Tuning a nanobody against an FMN reductase-like protein

The surface this nanobody covers is the side of a helix, the strand beside it and a nearby loop. It has hydrophobic side chains at its center and charged ones around the rim, and belongs to an NADPH-dependent FMN reductase-like domain-containing protein from Pseudomonadota.

Target sequence: MNITIILGSVRQPSLTRTLAHCLADCLLMRDASLNWVDLREQPLPIVDPDYHSHVEDNPSAAVRQFIKKIAAADGVILASPLYQGSYSGVLKNALDHLTYDAFLRKPIGLISHGSTVQKCAQPCEHLLPVVRTLYGYPLQCQVTSAKQDFASDDEGRTWKIISEEVRERCERLADEMCEFLNQKREIIG

Starting nanobody: QVQLQESGGGLVQAGGSLRLSCAASGRTFSIRSMGWFRQAPGKEREFVAAILLVDGYSYDADSVKGRFAISRDNAKNTVYLQMNSLKPEDTAVYYCAALNEMRINFSEREADYWGQGTQVTVSS

Numbering is sequential along each chain. All structures and binding changes here are computed predictions, and none has been checked by measurement. Each variant is built on the best design so far, called the reference, and compared with it.

We begin with I to D at position 104, in CDR3, where the isoleucine rests against target L28. The predicted call: much worse. The variant has no reliable docked position, probably because a charged carboxylate is costly to bury against a leucine. I104 stays.

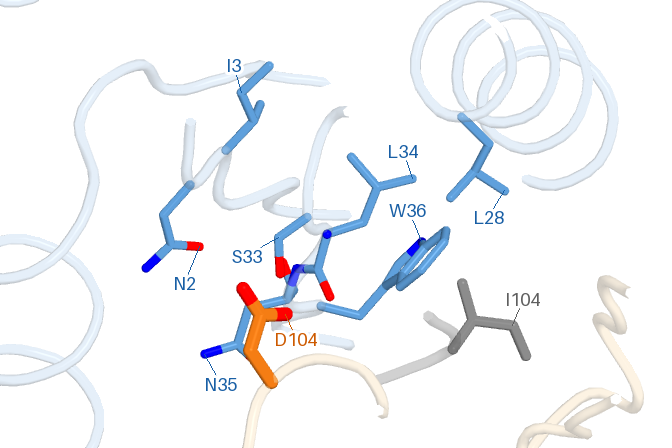
I to D at position 104, overlaid on the reference pose near target L28, L34 and W36, with the old side chain gray, the new one orange and target residues blue. Throughout, dashed lines are the polar contacts of just the one model drawn; the discussion ignores those that don't recur across predictions.

Next is R to K at position 32, in CDR1, where the arginine makes no lasting contact with the target. Should this mutation be made, recognition is predicted to improve. The lysine only grazes target Q42, but CDR3 bonds differently. Binder I104 gains a backbone hydrogen bond with target L34, while binder N105 trades its bond to L34 for one to target S33. The benefit may therefore be indirect. K32 joins the reference.

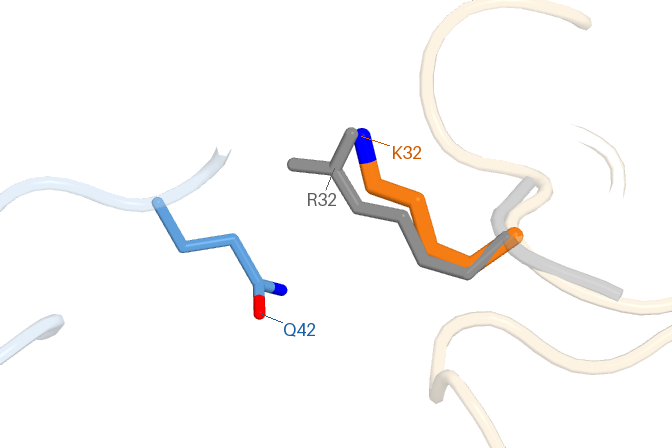
R to K at position 32, beside target Q42.

N to G at position 105 removes a CDR3 side chain from a residue that leans on target L28 and hydrogen bonds with target A32 and S33. Once it is made, the modelled interaction is strengthened. Glycine merely brushes those residues. Binder R103 gains a hydrogen bond to target N35, and binder E101 loses a salt bridge with target K69. Glycine's flexibility may let the loop settle better along the strand. G105 is kept.

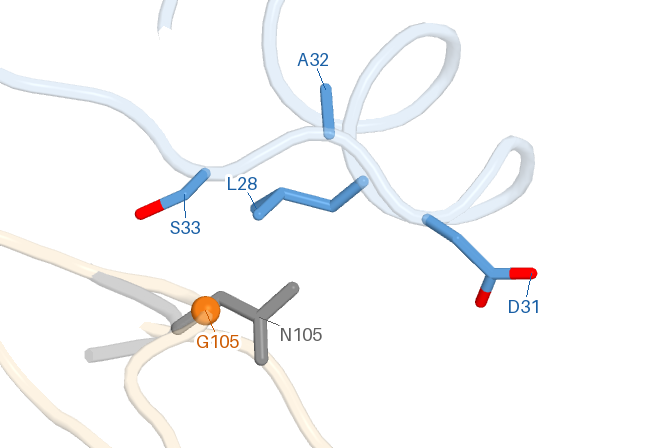
N to G at position 105, near target L28, A32 and S33.

In CDR2, one variant combines L to N at position 52, Y to R at position 57 and Y to H at position 59. L52 sits against target W36, and Y59 against target L28 and M29. Y57 lies across target H21, A24, D25, L28 and W36, hydrogen bonding to D25. Introduced together, these mutations are a major setback for predicted binding. No convincing complex emerges. Making a hydrophobic contact surface more polar is a plausible cause, though no single mutation can be blamed. All are discarded.

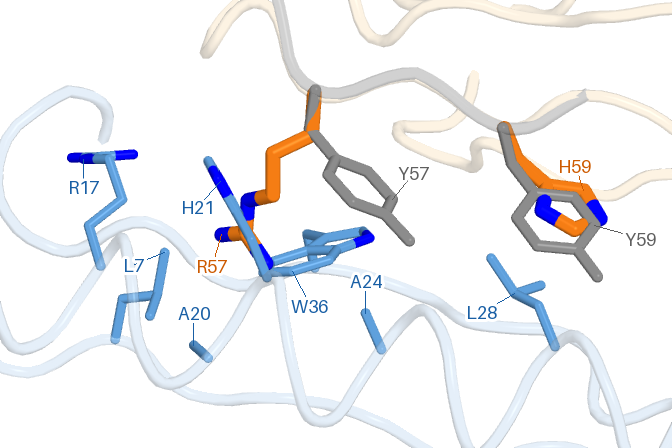
Y to R at position 57 and Y to H at position 59, overlaid on the reference pose near target H21, A24, L28 and W36.

Y to M at position 59 replaces only the ring that covers target L28 and M29. Judged against the reference, this variant's predicted hold is looser. Methionine keeps the L28 contact but loses M29, and binder R103 loses its bond to target N35. A slim, flexible chain may cover this end of the helix less well than a ring. Y59 remains.

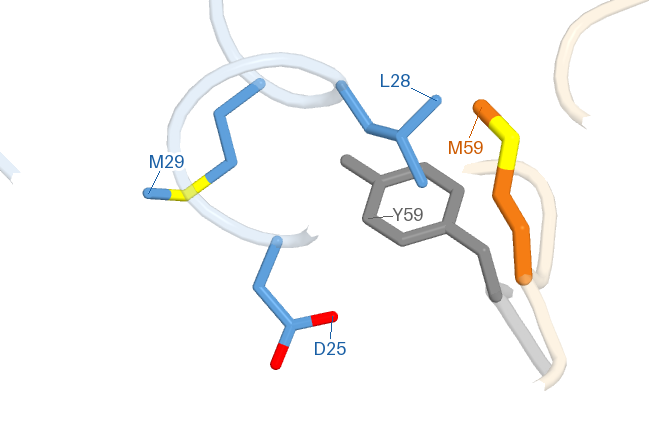
Y to M at position 59, with target D25, L28 and M29.

Another variant joins Y to V at position 57, Y to T at position 59 and I to V at position 104. All the old residues touch target L28, with Y57 also bonding to target D25 and I104 to the backbone of target L34. The computed call: much worse. The model cannot place this nanobody with confidence. Every replacement is smaller, so together they may leave L28 poorly covered. The reference stands.

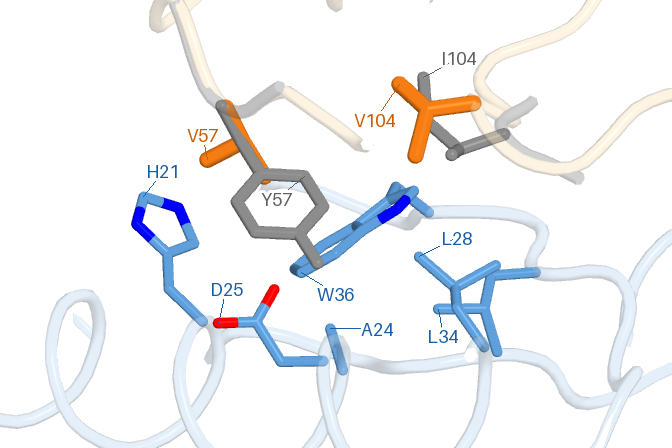
Y to V at position 57 and I to V at position 104, overlaid on the reference pose around target D25, L28, L34 and W36.

R to G at position 103 removes the CDR3 arginine that hydrogen bonds to target S33 and N35. Should it be made, recognition is expected to deteriorate sharply. No dependable binding mode is found. Glycine gives up the side chain's contacts and may also loosen the stretch of loop that pairs with the target strand. R103 is retained.

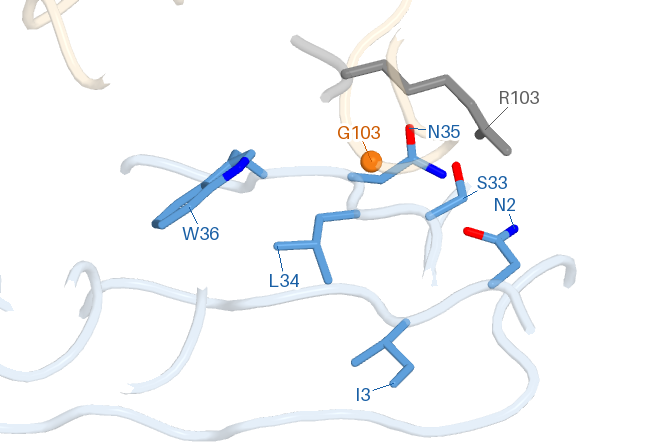
R to G at position 103, overlaid on the reference pose beside target S33, L34 and N35.

Now take V to S at position 54, Y to W at position 59 and E to D at position 110. V54 touches target E41, Y59 covers target L28 and M29, and E110, in CDR3, has no regular partner. Once these mutations are made, the predicted interaction is strengthened. S54 still meets E41, W59 rests on L28, and D110 has no persistent contact either. Binder M102 now reaches E41, and binder I104 adds packing against target L34 and W36, while binder Y57 leaves W36. Serine may suit the acidic rim and tryptophan the leucine, but their contributions cannot be separated. All three carry forward.

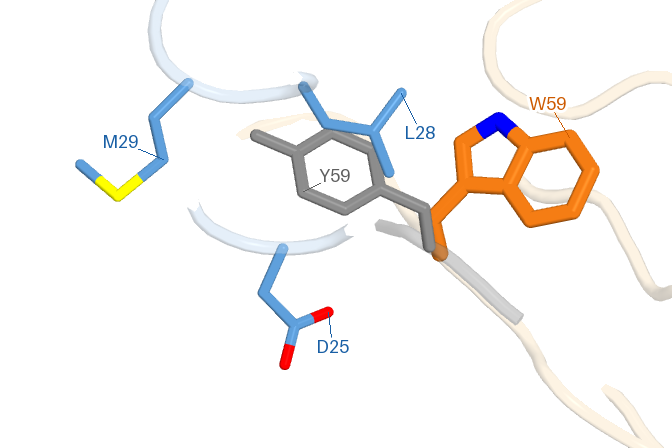
Y to W at position 59, with target D25, L28 and M29.

M to Y at position 102 alters a CDR3 residue that lies against target W36, E41 and Q42 and shares a backbone hydrogen bond with W36. Introduced into this binder, it is a large setback for predicted binding. Tyrosine keeps that bond and the W36 and Q42 contacts, losing E41. A rigid ring may fit less comfortably than pliable methionine, though the contacts alone do not explain so large a drop. M102 stays.

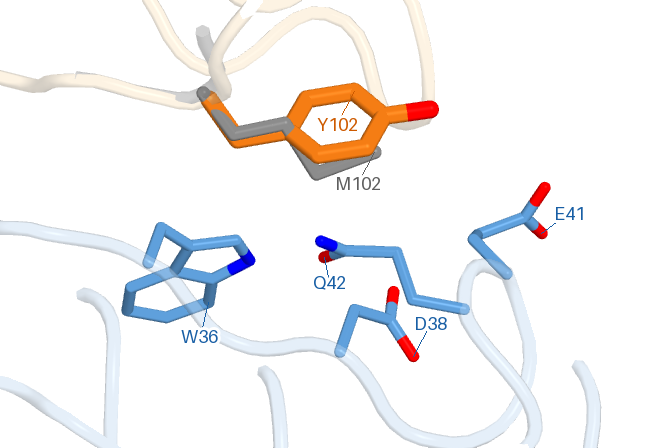
M to Y at position 102, among target W36, D38, E41 and Q42.

E to R at position 101 reverses the charge of a CDR3 residue that, in the current reference, again forms a salt bridge with target K69. Judged against the reference, the variant's modelled hold is far looser. Its placement becomes uncertain, probably because an attraction has turned into repulsion between positive charges. E101 is kept.

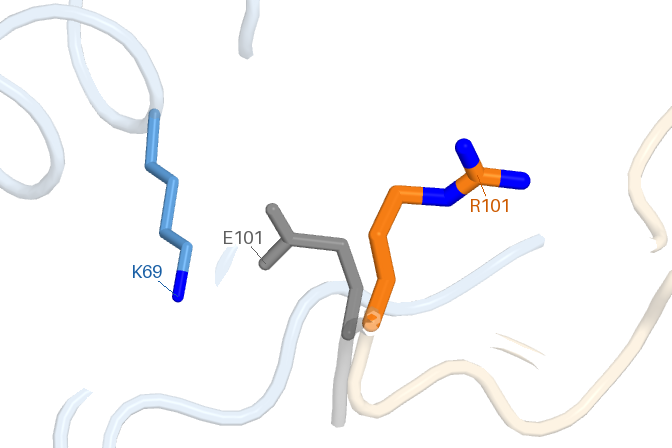
E to R at position 101, overlaid on the reference pose near target K69.

L to F at position 52 enlarges the side chain resting on target W36. The predicted call: worse. Phenylalanine still meets W36, but binder D55 loses its salt bridge with target R17, and binder Y57 loses its contact with target A24 and its bond to the backbone of target D25. The extra bulk seems to nudge CDR2 away from the helix. L52 remains.

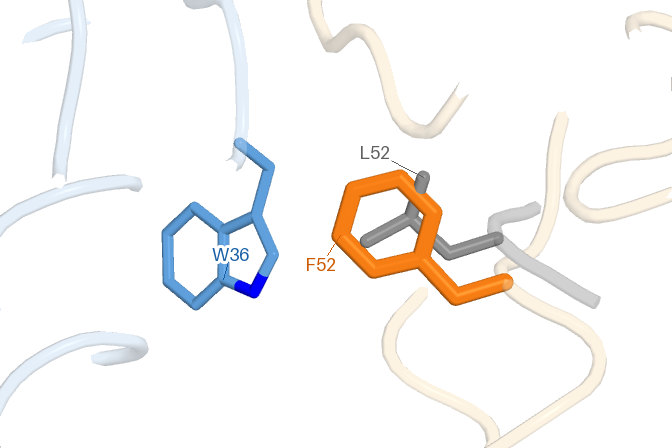
L to F at position 52, against target W36.

The next variant carries S to N at position 54, D to E at position 55 and F to L at position 106. S54 touches target E41, and F106, in CDR3, skims target S33. D55 pairs with target R17 and hydrogen bonds to target H21, close to the like charge of target D38. Should these mutations be made, recognition is predicted to deteriorate. E55 keeps those interactions, N54 scarcely reaches E41, and L106 meets target D31. Elsewhere some packing is gained, but binder M102 loses E41 and binder R103 loses its bond to S33. The longer CDR2 side chains may shift the fit, although the cause is not isolated. None is adopted.

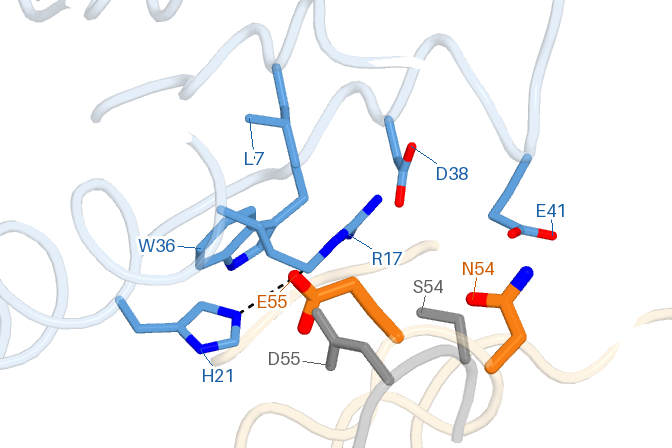
D to E at position 55 and S to N at position 54, near target R17, H21, D38 and E41.

D to F at position 55 takes away the carboxylate that engages target R17 and H21. Once it is made, the computed interaction is severely undermined. No trustworthy pose results. Phenylalanine can form neither the salt bridge nor the hydrogen bond, and those losses likely outweigh any relief from repulsion by target D38. D55 stays.

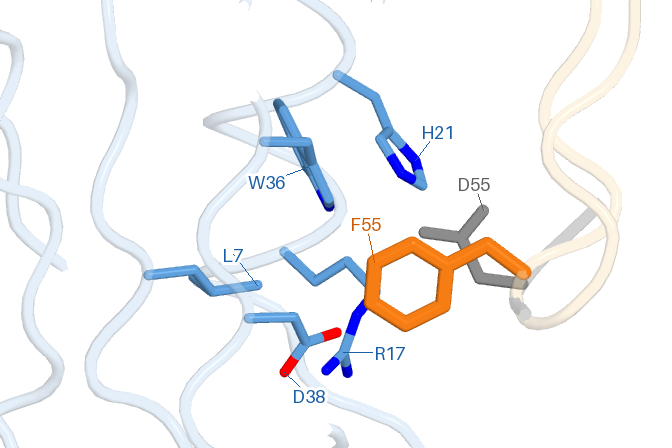
D to F at position 55, overlaid on the reference pose near target R17, H21 and D38.

Y to W at position 57 changes the ring that spans target H21, A24, D25 and L28 and hydrogen bonds to D25. Introduced into this binder, it is a major setback for predicted binding. The model settles on no clear arrangement. Tryptophan is bulkier and lacks the hydroxyl, so being aromatic is apparently not enough here. Y57 is retained.

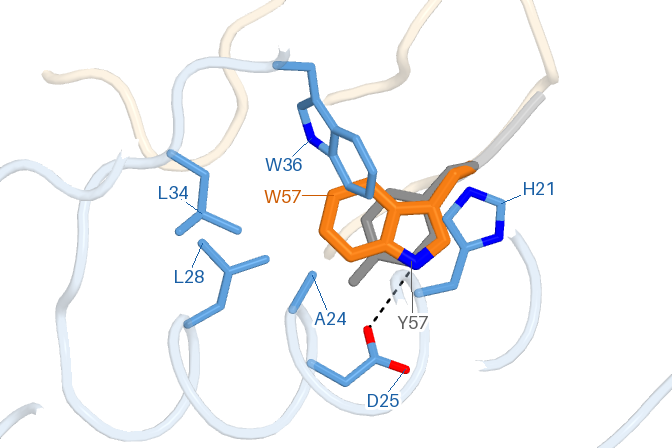
Y to W at position 57, overlaid on the reference pose along target H21, A24, D25 and L28.

R to F at position 103 replaces the arginine bonded to target S33 and N35. Judged against the reference, this variant's predicted hold is looser. Phenylalanine lies along target S33, L34 and N35 without those hydrogen bonds. The loss is milder than with glycine, suggesting that packing partly substitutes for polar bonding. R103 stays.

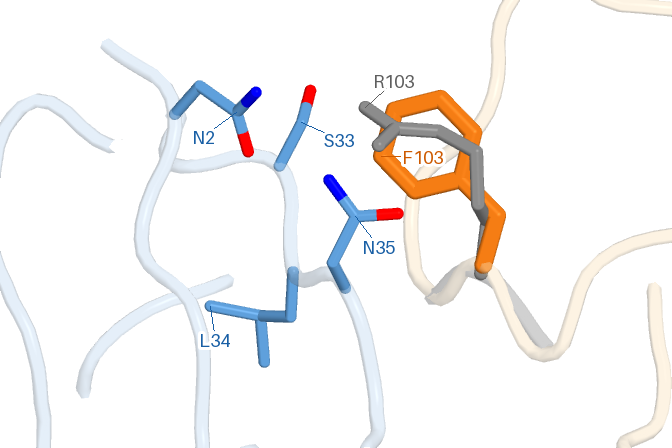
R to F at position 103, beside target S33, L34 and N35.

The best design overall carries K32, S54, W59, G105 and D110. It is predicted to bind far better than the starting nanobody, with a confidently modelled interface.

Final nanobody: QVQLQESGGGLVQAGGSLRLSCAASGRTFSIKSMGWFRQAPGKEREFVAAILLSDGYSWDADSVKGRFAISRDNAKNTVYLQMNSLKPEDTAVYYCAALNEMRIGFSERDADYWGQGTQVTVSS

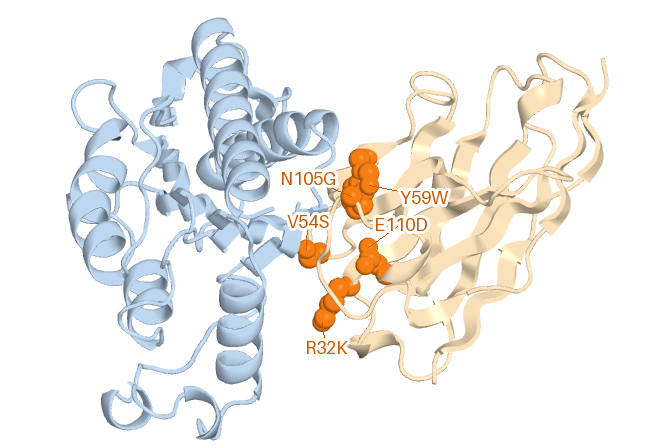
The whole final complex, with the target pale blue, the binder pale orange and side chains that differ from the start as orange spheres.

Against this target, the predictions favor closely fitted hydrophobic side chains over target L28 and W36: leucine at binder position 52, methionine at 102, isoleucine at 104 and an aromatic ring at 59. Position 57 favors tyrosine, which lies along the helix and bonds to target D25. On the target strand, binder positions 102 and 104 pair through their backbones, with arginine at 103 bonding to target S33 and N35 and glycine preferred to asparagine at 105. At the rim, acidic residues at binder positions 55 and 101 complement target R17 and K69. The predictions argue against burying a charge at 104, removing or reversing those rim charges, stripping the side chain from 103, and placing larger rings at 52, 57 or 102.